# Shaping a nanobody's CDR3 against a YcgL domain protein

An arginine stands in a loop of the target, offering a positive charge at its tip and a long stalk for other side chains to lean on. The target is the YcgL domain-containing protein BFR57_06410 from Idiomarinaceae, and the binder is a 126-residue nanobody.

Target sequence: MLCDVFKSSKKSDTYLYLPLGSEFDELPEALVNHFGTPQKIMTINLDKRDQLARISVEELKQHLVEPGYYLQLPPQQESML

Starting nanobody: QVQLVESGGGLVQAGGSLRLSCAASGRTSDTKGMGWFRQAQGKEREFVATIRWSNGNTYYTNSVKGRFTISRDDATNTVYLQMNSLKPEDTAIYYCAAVIFLPGAEQMYEDDAKYWGQGTQVTVSS

The predicted pose of the binder on its target:
């Protein structure tokens, strides 16, 4: 499964994962307005990865099937040790 | 536009040391660090080491920890891989790559590399 990764131009440390060929403008209007102009930073092959840092590949694939995207927000307690 | 040129590969005896260099030109905001990957004959290309530009943090694959050191020289846009205590299993083509980091990423994969060098052969004889 190929996945596009976008960085938000509007929100710091905010990323959006979409299946390859999925259209950003077809996402829920609230998400589109919140995210702002997407900057595509890479395309990744989820079949060639065993892990992402904050979500498993298996869990990410589930989100890419339903609801069809994964929005990764900054961690609320990133400075916690 | 990033252009990467590796150098420093060669033939070395087991237990020896070798220093690889990667000269980078046109380092841009579309990549956030540099990594070394290697490919042994008949195997997939694997991650070796990475360095992040923003904070200098480094990460190494387990098989090279304590033996290999990645470093940079900002004045010359050059990244190095110091390889000590070399083993025959370190024999591979070594590639330098300009990389993008997914949030929280430490280990790197081929898809994280946007630009690749041509590779330099390292051969460790027993």
């Amino acid at each position: 499964m190929l996945c596009d990764v976008f960085k938000s131009s509007k929100k710091s440390d905010t990323y959006l994962y979409l299946p390859l060929g999925s259209e950003f403008d077809e996402l829920p209007e609230a998400l589109v307005n919140h995210f702002g102009t997407p900057q595509k930073i890479m395309t990744i092959n989820l079949d060639k990865r065993d892990q992402l840092a904050r979500i498993s590949v298996e869990e990410l694939k589930q989100h890419l099937v339903e609801p069809g995207y994964y929005l990764q927000l900054p961690p609320q307690q990133e400075s916690m040790l | 536009q990033v252009q990467l040129v590796e150098s420093g590969g060669g033939l070395v005896q087991a237990g020896g040391s070798l220093r690889l260099s990667c000269a980078a030109s046109g380092r841009t905001s579309d990549t956030k660090g540099m990594g070394w990957f290697r490919q042994a004959q008949g195997k997939e290309r694997e991650f070796v080491a990475t360095i992040r530009w923003s904070n200098g943090n480094t990460y190494y694959t387990n098989s090279v920890k304590g033996r290999f050191t990645i470093s940079r020289d900002d004045a010359t846009n050059t990244v190095y891989l110091q390889m000590n205590s070399l083993k025959p299993e370190d024999t591979a083509i070594y590639y330098c790559a300009a990389v993008i980091f997914l949030p929280g990423a430490e280990q790197m994969y081929e898809d994280d590399a946007k630009y690749w060098g041509q590779g330099t052969q390292v051969t460790v004889s027993s």

Residues are numbered sequentially along each chain, without an antibody numbering scheme. All structures and outcomes here are computed predictions, untested at the bench.

The arginine is the target's R49, in a loop stretch running from K48 to R54. Nearby strands carry V5, Y15, M42, I44, N45 and Q72. The nanobody meets this surface through L102, P103, Y109, D111 and D112 of its CDR3 loop, where every mutation below lies. Each design is compared with the current lead, which at first is the starting nanobody.

## D112E

What happens when an aspartate grows by one carbon?

Result: D112E is predicted to diminish binding. The binder's D112 rests against the target's M42 and forms a salt bridge with R49. Glutamate keeps the charge, yet the model cannot place this variant reliably, which suggests that side-chain length matters here.

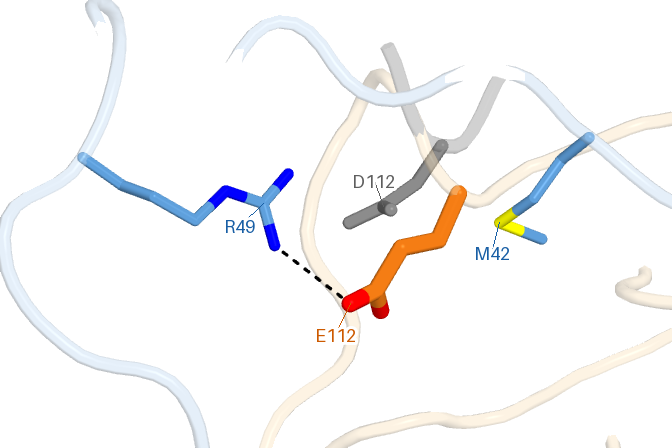
D112E beside the target's M42 and R49, with the old side chain gray, the new one orange and target residues blue. Here and below, any dashes link polar atoms that lie close in one sampled model; the text goes by what most predictions agree on, which may be fewer bonds.

## I100K and P103A

How does the loop take lysine for isoleucine and alanine for proline?

Result: This design is expected to be a weaker binder. I100 only grazes the target's I41 and M42, while P103 lies against Y15 and Q72. With both replaced, the binding geometry is uncertain. Either a charge near nonpolar residues or the loss of proline's rigidity could be responsible.

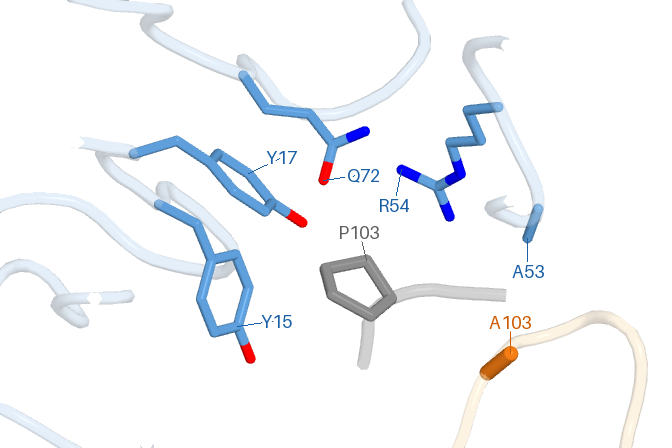
P103A, overlaid on the lead's pose, with the target's Y15, R54 and Q72.

## L102F

What if leucine becomes an aromatic residue?

Result: The mutation is predicted to diminish binding. L102 nestles against the target's V5 and M42, and phenylalanine yields no dependable arrangement. Both side chains are hydrophobic, so shape is the likelier problem.

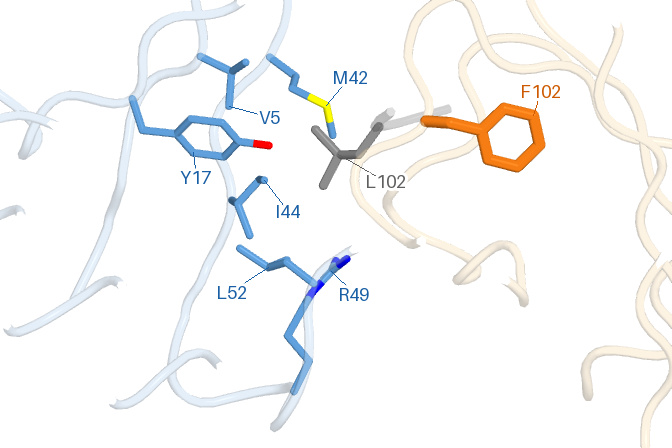
L102F among the target's V5, Y17, M42 and I44.

## P103W and D111V

What do two hydrophobic replacements bring?

Result: A weaker binder is expected. In the lead, P103 touches the target's Y15 and Q72, and D111 lies against I44 while hydrogen-bonding to the backbone of N45. The variant has no trustworthy placement. Valine's side chain cannot hydrogen-bond and tryptophan is far bulkier than proline, but their effects cannot be separated.

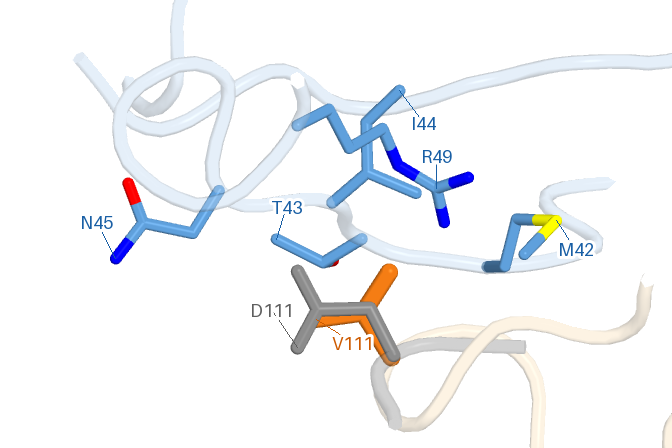
D111V, overlaid on the lead's pose, near the target's I44, N45 and R49.

## L102K and Y109S

How do two polar replacements fare?

Result: Together they are predicted to diminish binding, and the model settles on no clear complex. Lysine brings a charge where leucine meets the target's nonpolar V5 and M42. Serine removes the ring that Y109 lays against R49. Either could be costly.

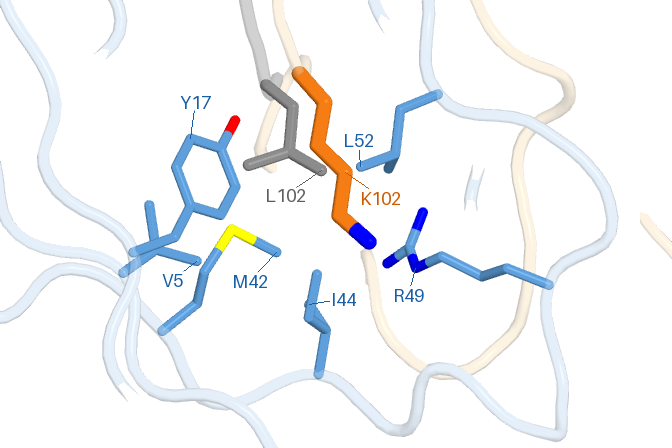
L102K, overlaid on the lead's pose, near the target's V5, M42 and I44.

## A105E and D112N

What follows from adding one negative charge and removing another?

Result: The pair is predicted to boost binding, and this design becomes the current lead. A105 only brushes the target's A53, whereas E105 forms a salt bridge with R49. N112 trades aspartate's salt bridge and M42 contact for a hydrogen bond to R49. Elsewhere, P103 gains contact with the target's R54, Y109 with D50 and D111 with R49. Engaging the arginine from two positions may seat the loop better, though neither mutation can be credited alone.

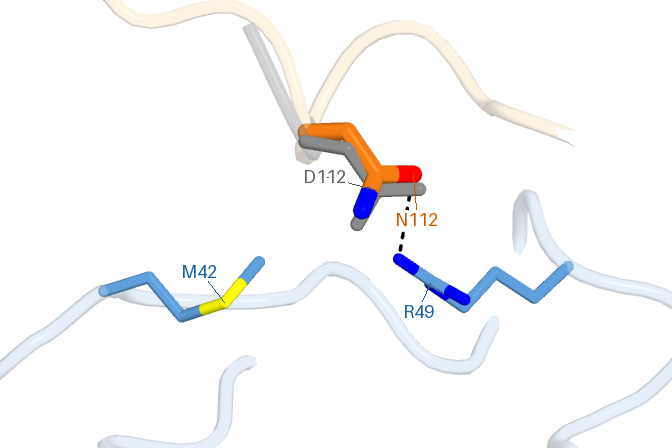
D112N with the target's M42 and R49.

## L102I

Does it matter where a side chain branches?

Result: The isoleucine design is expected to be a weaker binder. I102 still touches the target's V5 and M42, but the newly gained contacts of P103 with R54, Y109 with D50 and D111 with R49 disappear. Branching closer to the backbone may change how the whole loop sits.

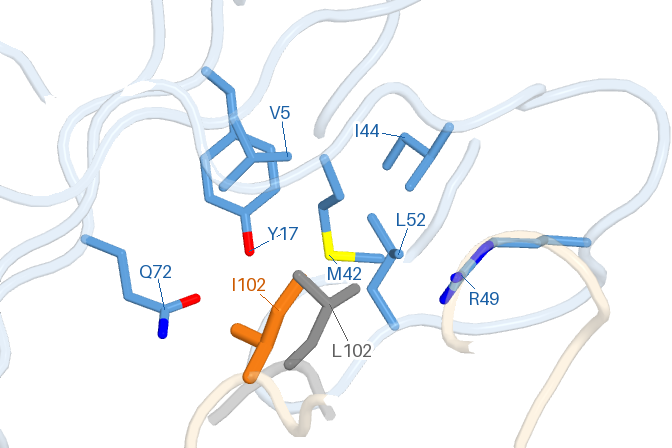
L102I among the target's V5, M42, I44 and L52.

## P103E and N112Q

What about glutamate for proline, together with a longer amide?

Result: These mutations are predicted to diminish binding sharply. The lead's P103 sits against the target's Y15 and R54, and N112 hydrogen-bonds to R49. The variant cannot be positioned with confidence. Glutamine lengthens position 112 as glutamate did, although losing the proline could matter just as much.

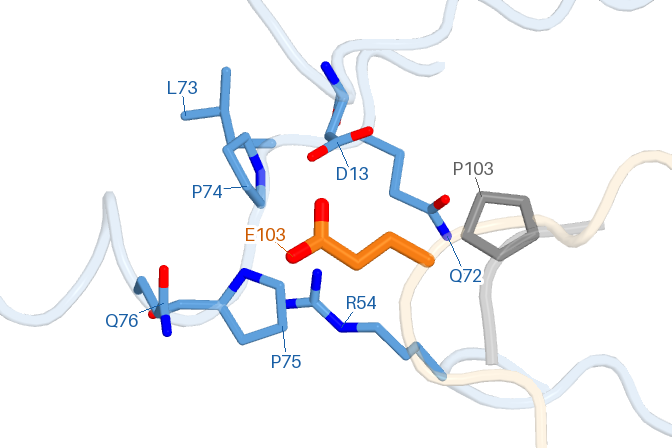
P103E with the target's D13, R54 and Q72.

## G104D and Q107R

How does the loop respond to two new, opposite charges?

Result: This design is expected to be a stronger binder and takes over as the current lead. G104 skims the target's A53 and R54, and Q107 scarcely reaches Q51. Now D104 forms a salt bridge with R54, and R107 forms one with D50, although Y109 loses its close packing against D50. Matching charges at two underused positions plausibly explains the joint gain.

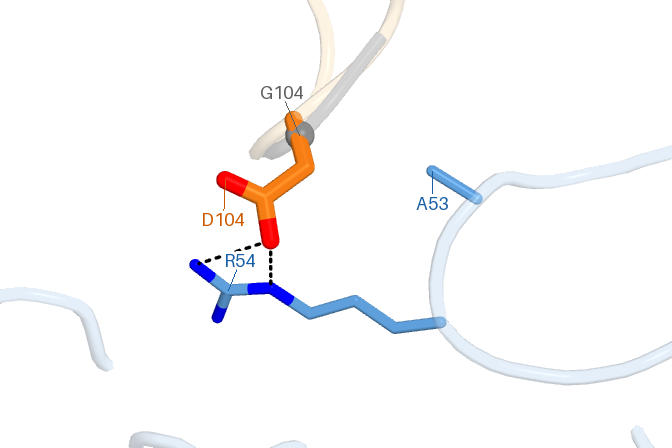
G104D beside the target's A53 and R54.

## D111N and N112Y

What happens with an amide and an aromatic ring side by side?

Result: A much weaker binder is expected. In the current lead, D111 touches the target's I44 and R49, hydrogen-bonds to the N45 backbone and makes a salt bridge with R49. N112 also hydrogen-bonds to R49. The variant's placement is unresolved, perhaps because position 111 loses its charge or position 112 becomes too bulky.

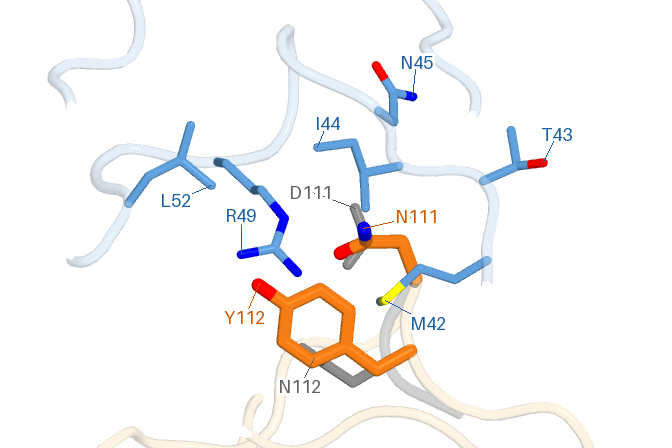
D111N and N112Y, overlaid on the lead's pose, near the target's I44, N45 and R49.

## P103S and D111E

What if proline becomes serine while an acid gets longer?

Result: The combination is predicted to diminish binding greatly, leaving no credible pose. Serine lacks the ring that P103 sets against the target's Y15 and R54. Glutamate keeps the charge of D111 but may be too long to meet both N45 and R49. Either change could account for the drop.

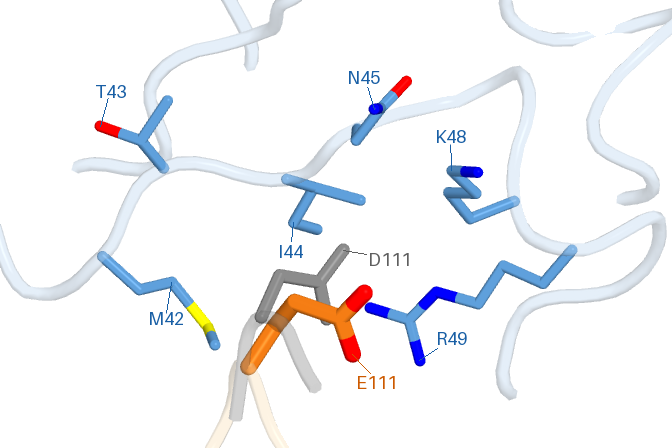
D111E with the target's I44, N45 and R49.

## Y109F

How much difference does one hydroxyl group make?

Result: Y109F is expected to be a far weaker binder. In the lead, Y109 lies along the target's R49 and hydrogen-bonds to D50. Phenylalanine keeps the R49 contact, but the hydrogen bond is gone and the nanobody shifts. Since nothing else is mutated, the hydroxyl appears to help hold the loop in place.

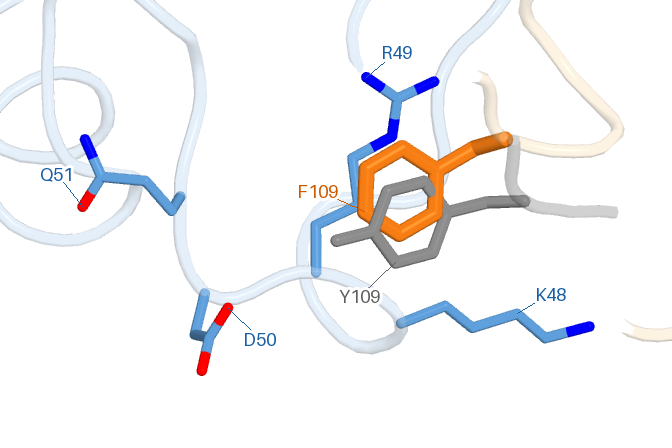
Y109F beside the target's R49, D50 and Q51.

## L102W and D104I

What comes of a large ring paired with a nonpolar replacement for aspartate?

Result: A steep decline in binding is predicted, with no reliable geometry. Tryptophan may crowd the spot where L102 now meets the target's V5, M42 and I44. Isoleucine, meanwhile, cannot reproduce the salt bridge from D104 to R54.

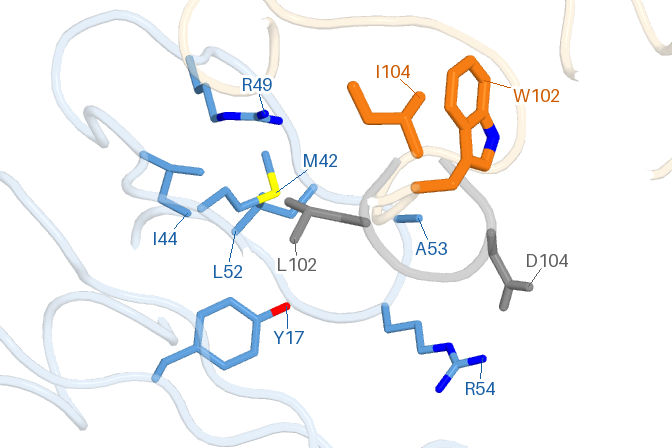
L102W and D104I, overlaid on the lead's pose, near the target's M42, I44 and R54.

## L102I and Y109F

How do these two mutations behave together?

Result: The design is expected to be a much weaker binder, and its position on the target is uncertain. It reshapes the side chain facing the target's V5, M42 and I44 and removes the hydroxyl that can bond to D50. Each mutation is unfavorable alone, and nothing suggests that they compensate for each other.

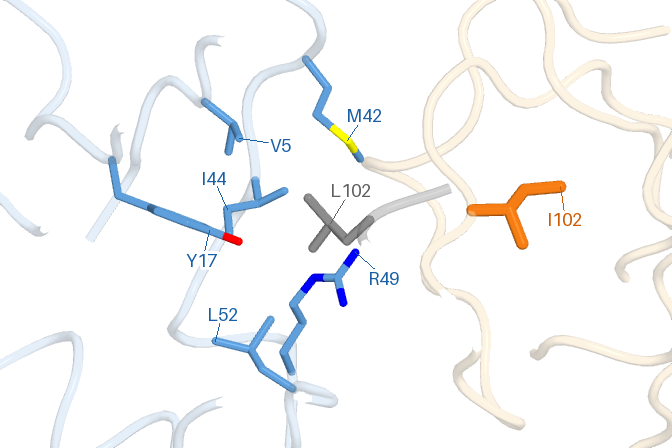
L102I, overlaid on the lead's pose, among the target's V5, M42 and I44.

## M108L

What does exchanging methionine for leucine do?

Result: M108L is predicted to boost binding, making this design the current lead. Neither side chain keeps a consistent contact with the target, so direct contacts do not explain the gain. An effect on the shape of CDR3 is one possibility.

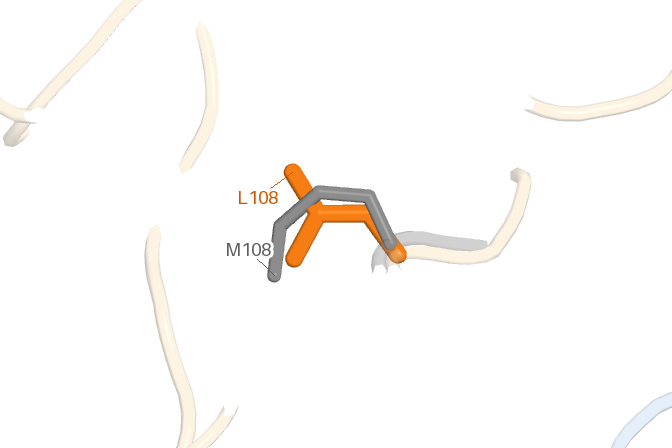
M108L, with no target residue close enough to be drawn.

## L102M and D111T

How do a flexible side chain and a small alcohol fare?

Result: This pair is predicted to diminish binding markedly, and no convincing complex emerges. Methionine is hydrophobic but lacks the branched shape that L102 presents to the target's V5, M42 and I44. Threonine cannot replace the salt bridge from D111 to R49. Their separate shares are unknown.

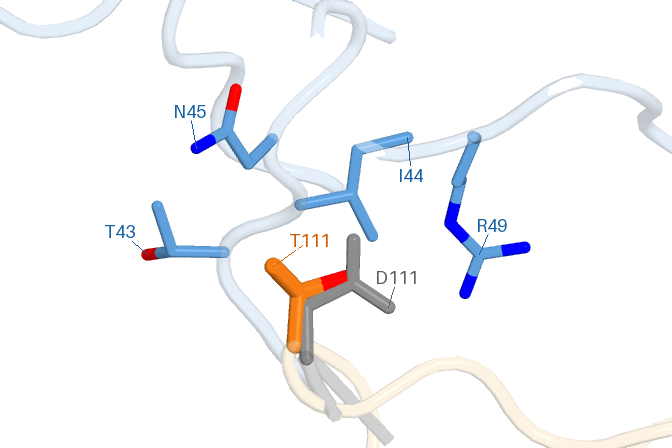
D111T, overlaid on the lead's pose, near the target's I44, N45 and R49.

## D104Y and Y109W

What if both positions receive new aromatic residues?

Result: A far weaker binder is expected. In this lead, Y109 touches the target's R49, D50 and Q51, hydrogen-bonding to D50 and the Q51 backbone, while D104 pairs with R54. The variant cannot be placed dependably. Loss of either the hydroxyl at 109 or the charge at 104 may be responsible.

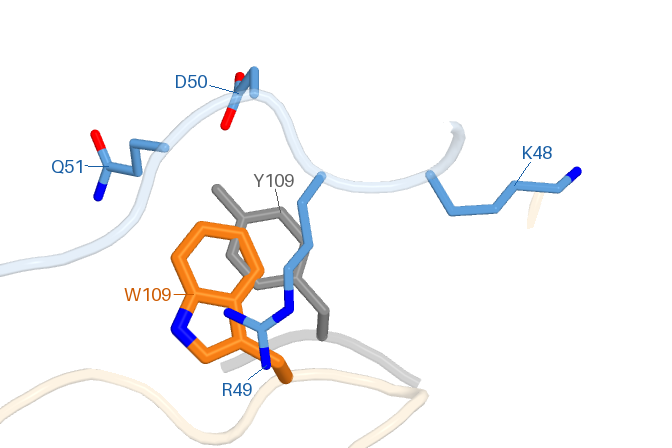
Y109W, overlaid on the lead's pose, beside the target's R49, D50 and Q51.

## Y109L and D111S

What happens when two side chains shrink?

Result: The mutations are predicted to diminish binding severely, and the pose is left undetermined. Leucine cannot make the hydrogen bonds of Y109 to the target's D50 and Q51, and serine has no charge to offer R49. Both losses may contribute.

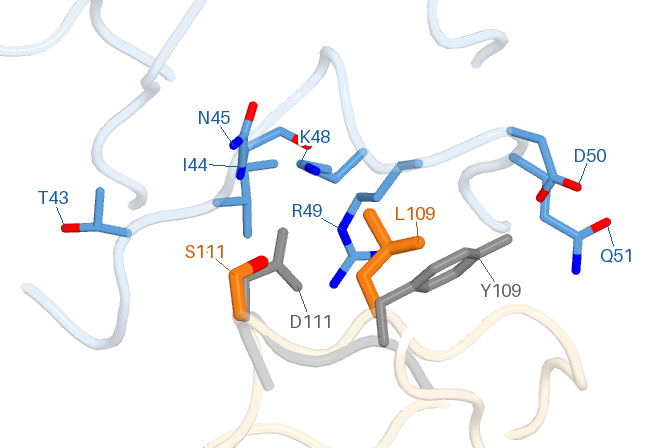
D111S and Y109L, overlaid on the lead's pose, near the target's N45, R49, D50 and Q51.

## The final design

The best design overall carries G104D, A105E, Q107R, M108L and D112N. It is expected to be a much stronger binder than the starting nanobody, and its interface is modelled with confidence. Outside CDR3, the binder's framework residue E44 also forms a salt bridge with the target's K48.

Final nanobody: QVQLVESGGGLVQAGGSLRLSCAASGRTSDTKGMGWFRQAQGKEREFVATIRWSNGNTYYTNSVKGRFTISRDDATNTVYLQMNSLKPEDTAIYYCAAVIFLPDEERLYEDNAKYWGQGTQVTVSS

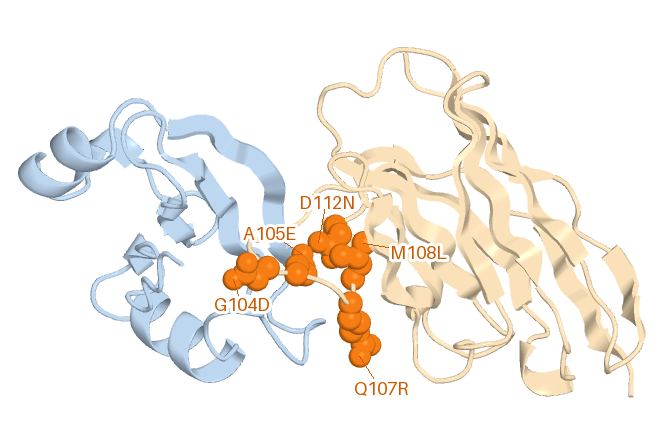
The whole final complex, with the target pale blue, the binder pale orange and side chains that differ from the start as orange spheres.

## What this target wants from a binder

The predictions favor a binder that surrounds the target's R49, with acids at 105 and 111, a short hydrogen-bonding residue such as asparagine at 112, and tyrosine at 109. That tyrosine also bonds to D50 and Q51, while D111 reaches the N45 backbone. Along the rest of the target's loop, they favor complementary charges: the binder's D104 for R54, R107 for D50 and E44 for K48.

On the strands, the models prefer leucine at 102 against the target's V5, M42 and I44, and proline at 103 between Y15 and the loop's R54. Leucine is also preferred over methionine at 108, for reasons that remain unclear.

The predictions argue against reshaping L102, removing the hydroxyl of Y109 or lengthening the side chain at 112. Replacing P103, D104 or D111 also looks risky, although those positions are only ever changed alongside another mutation.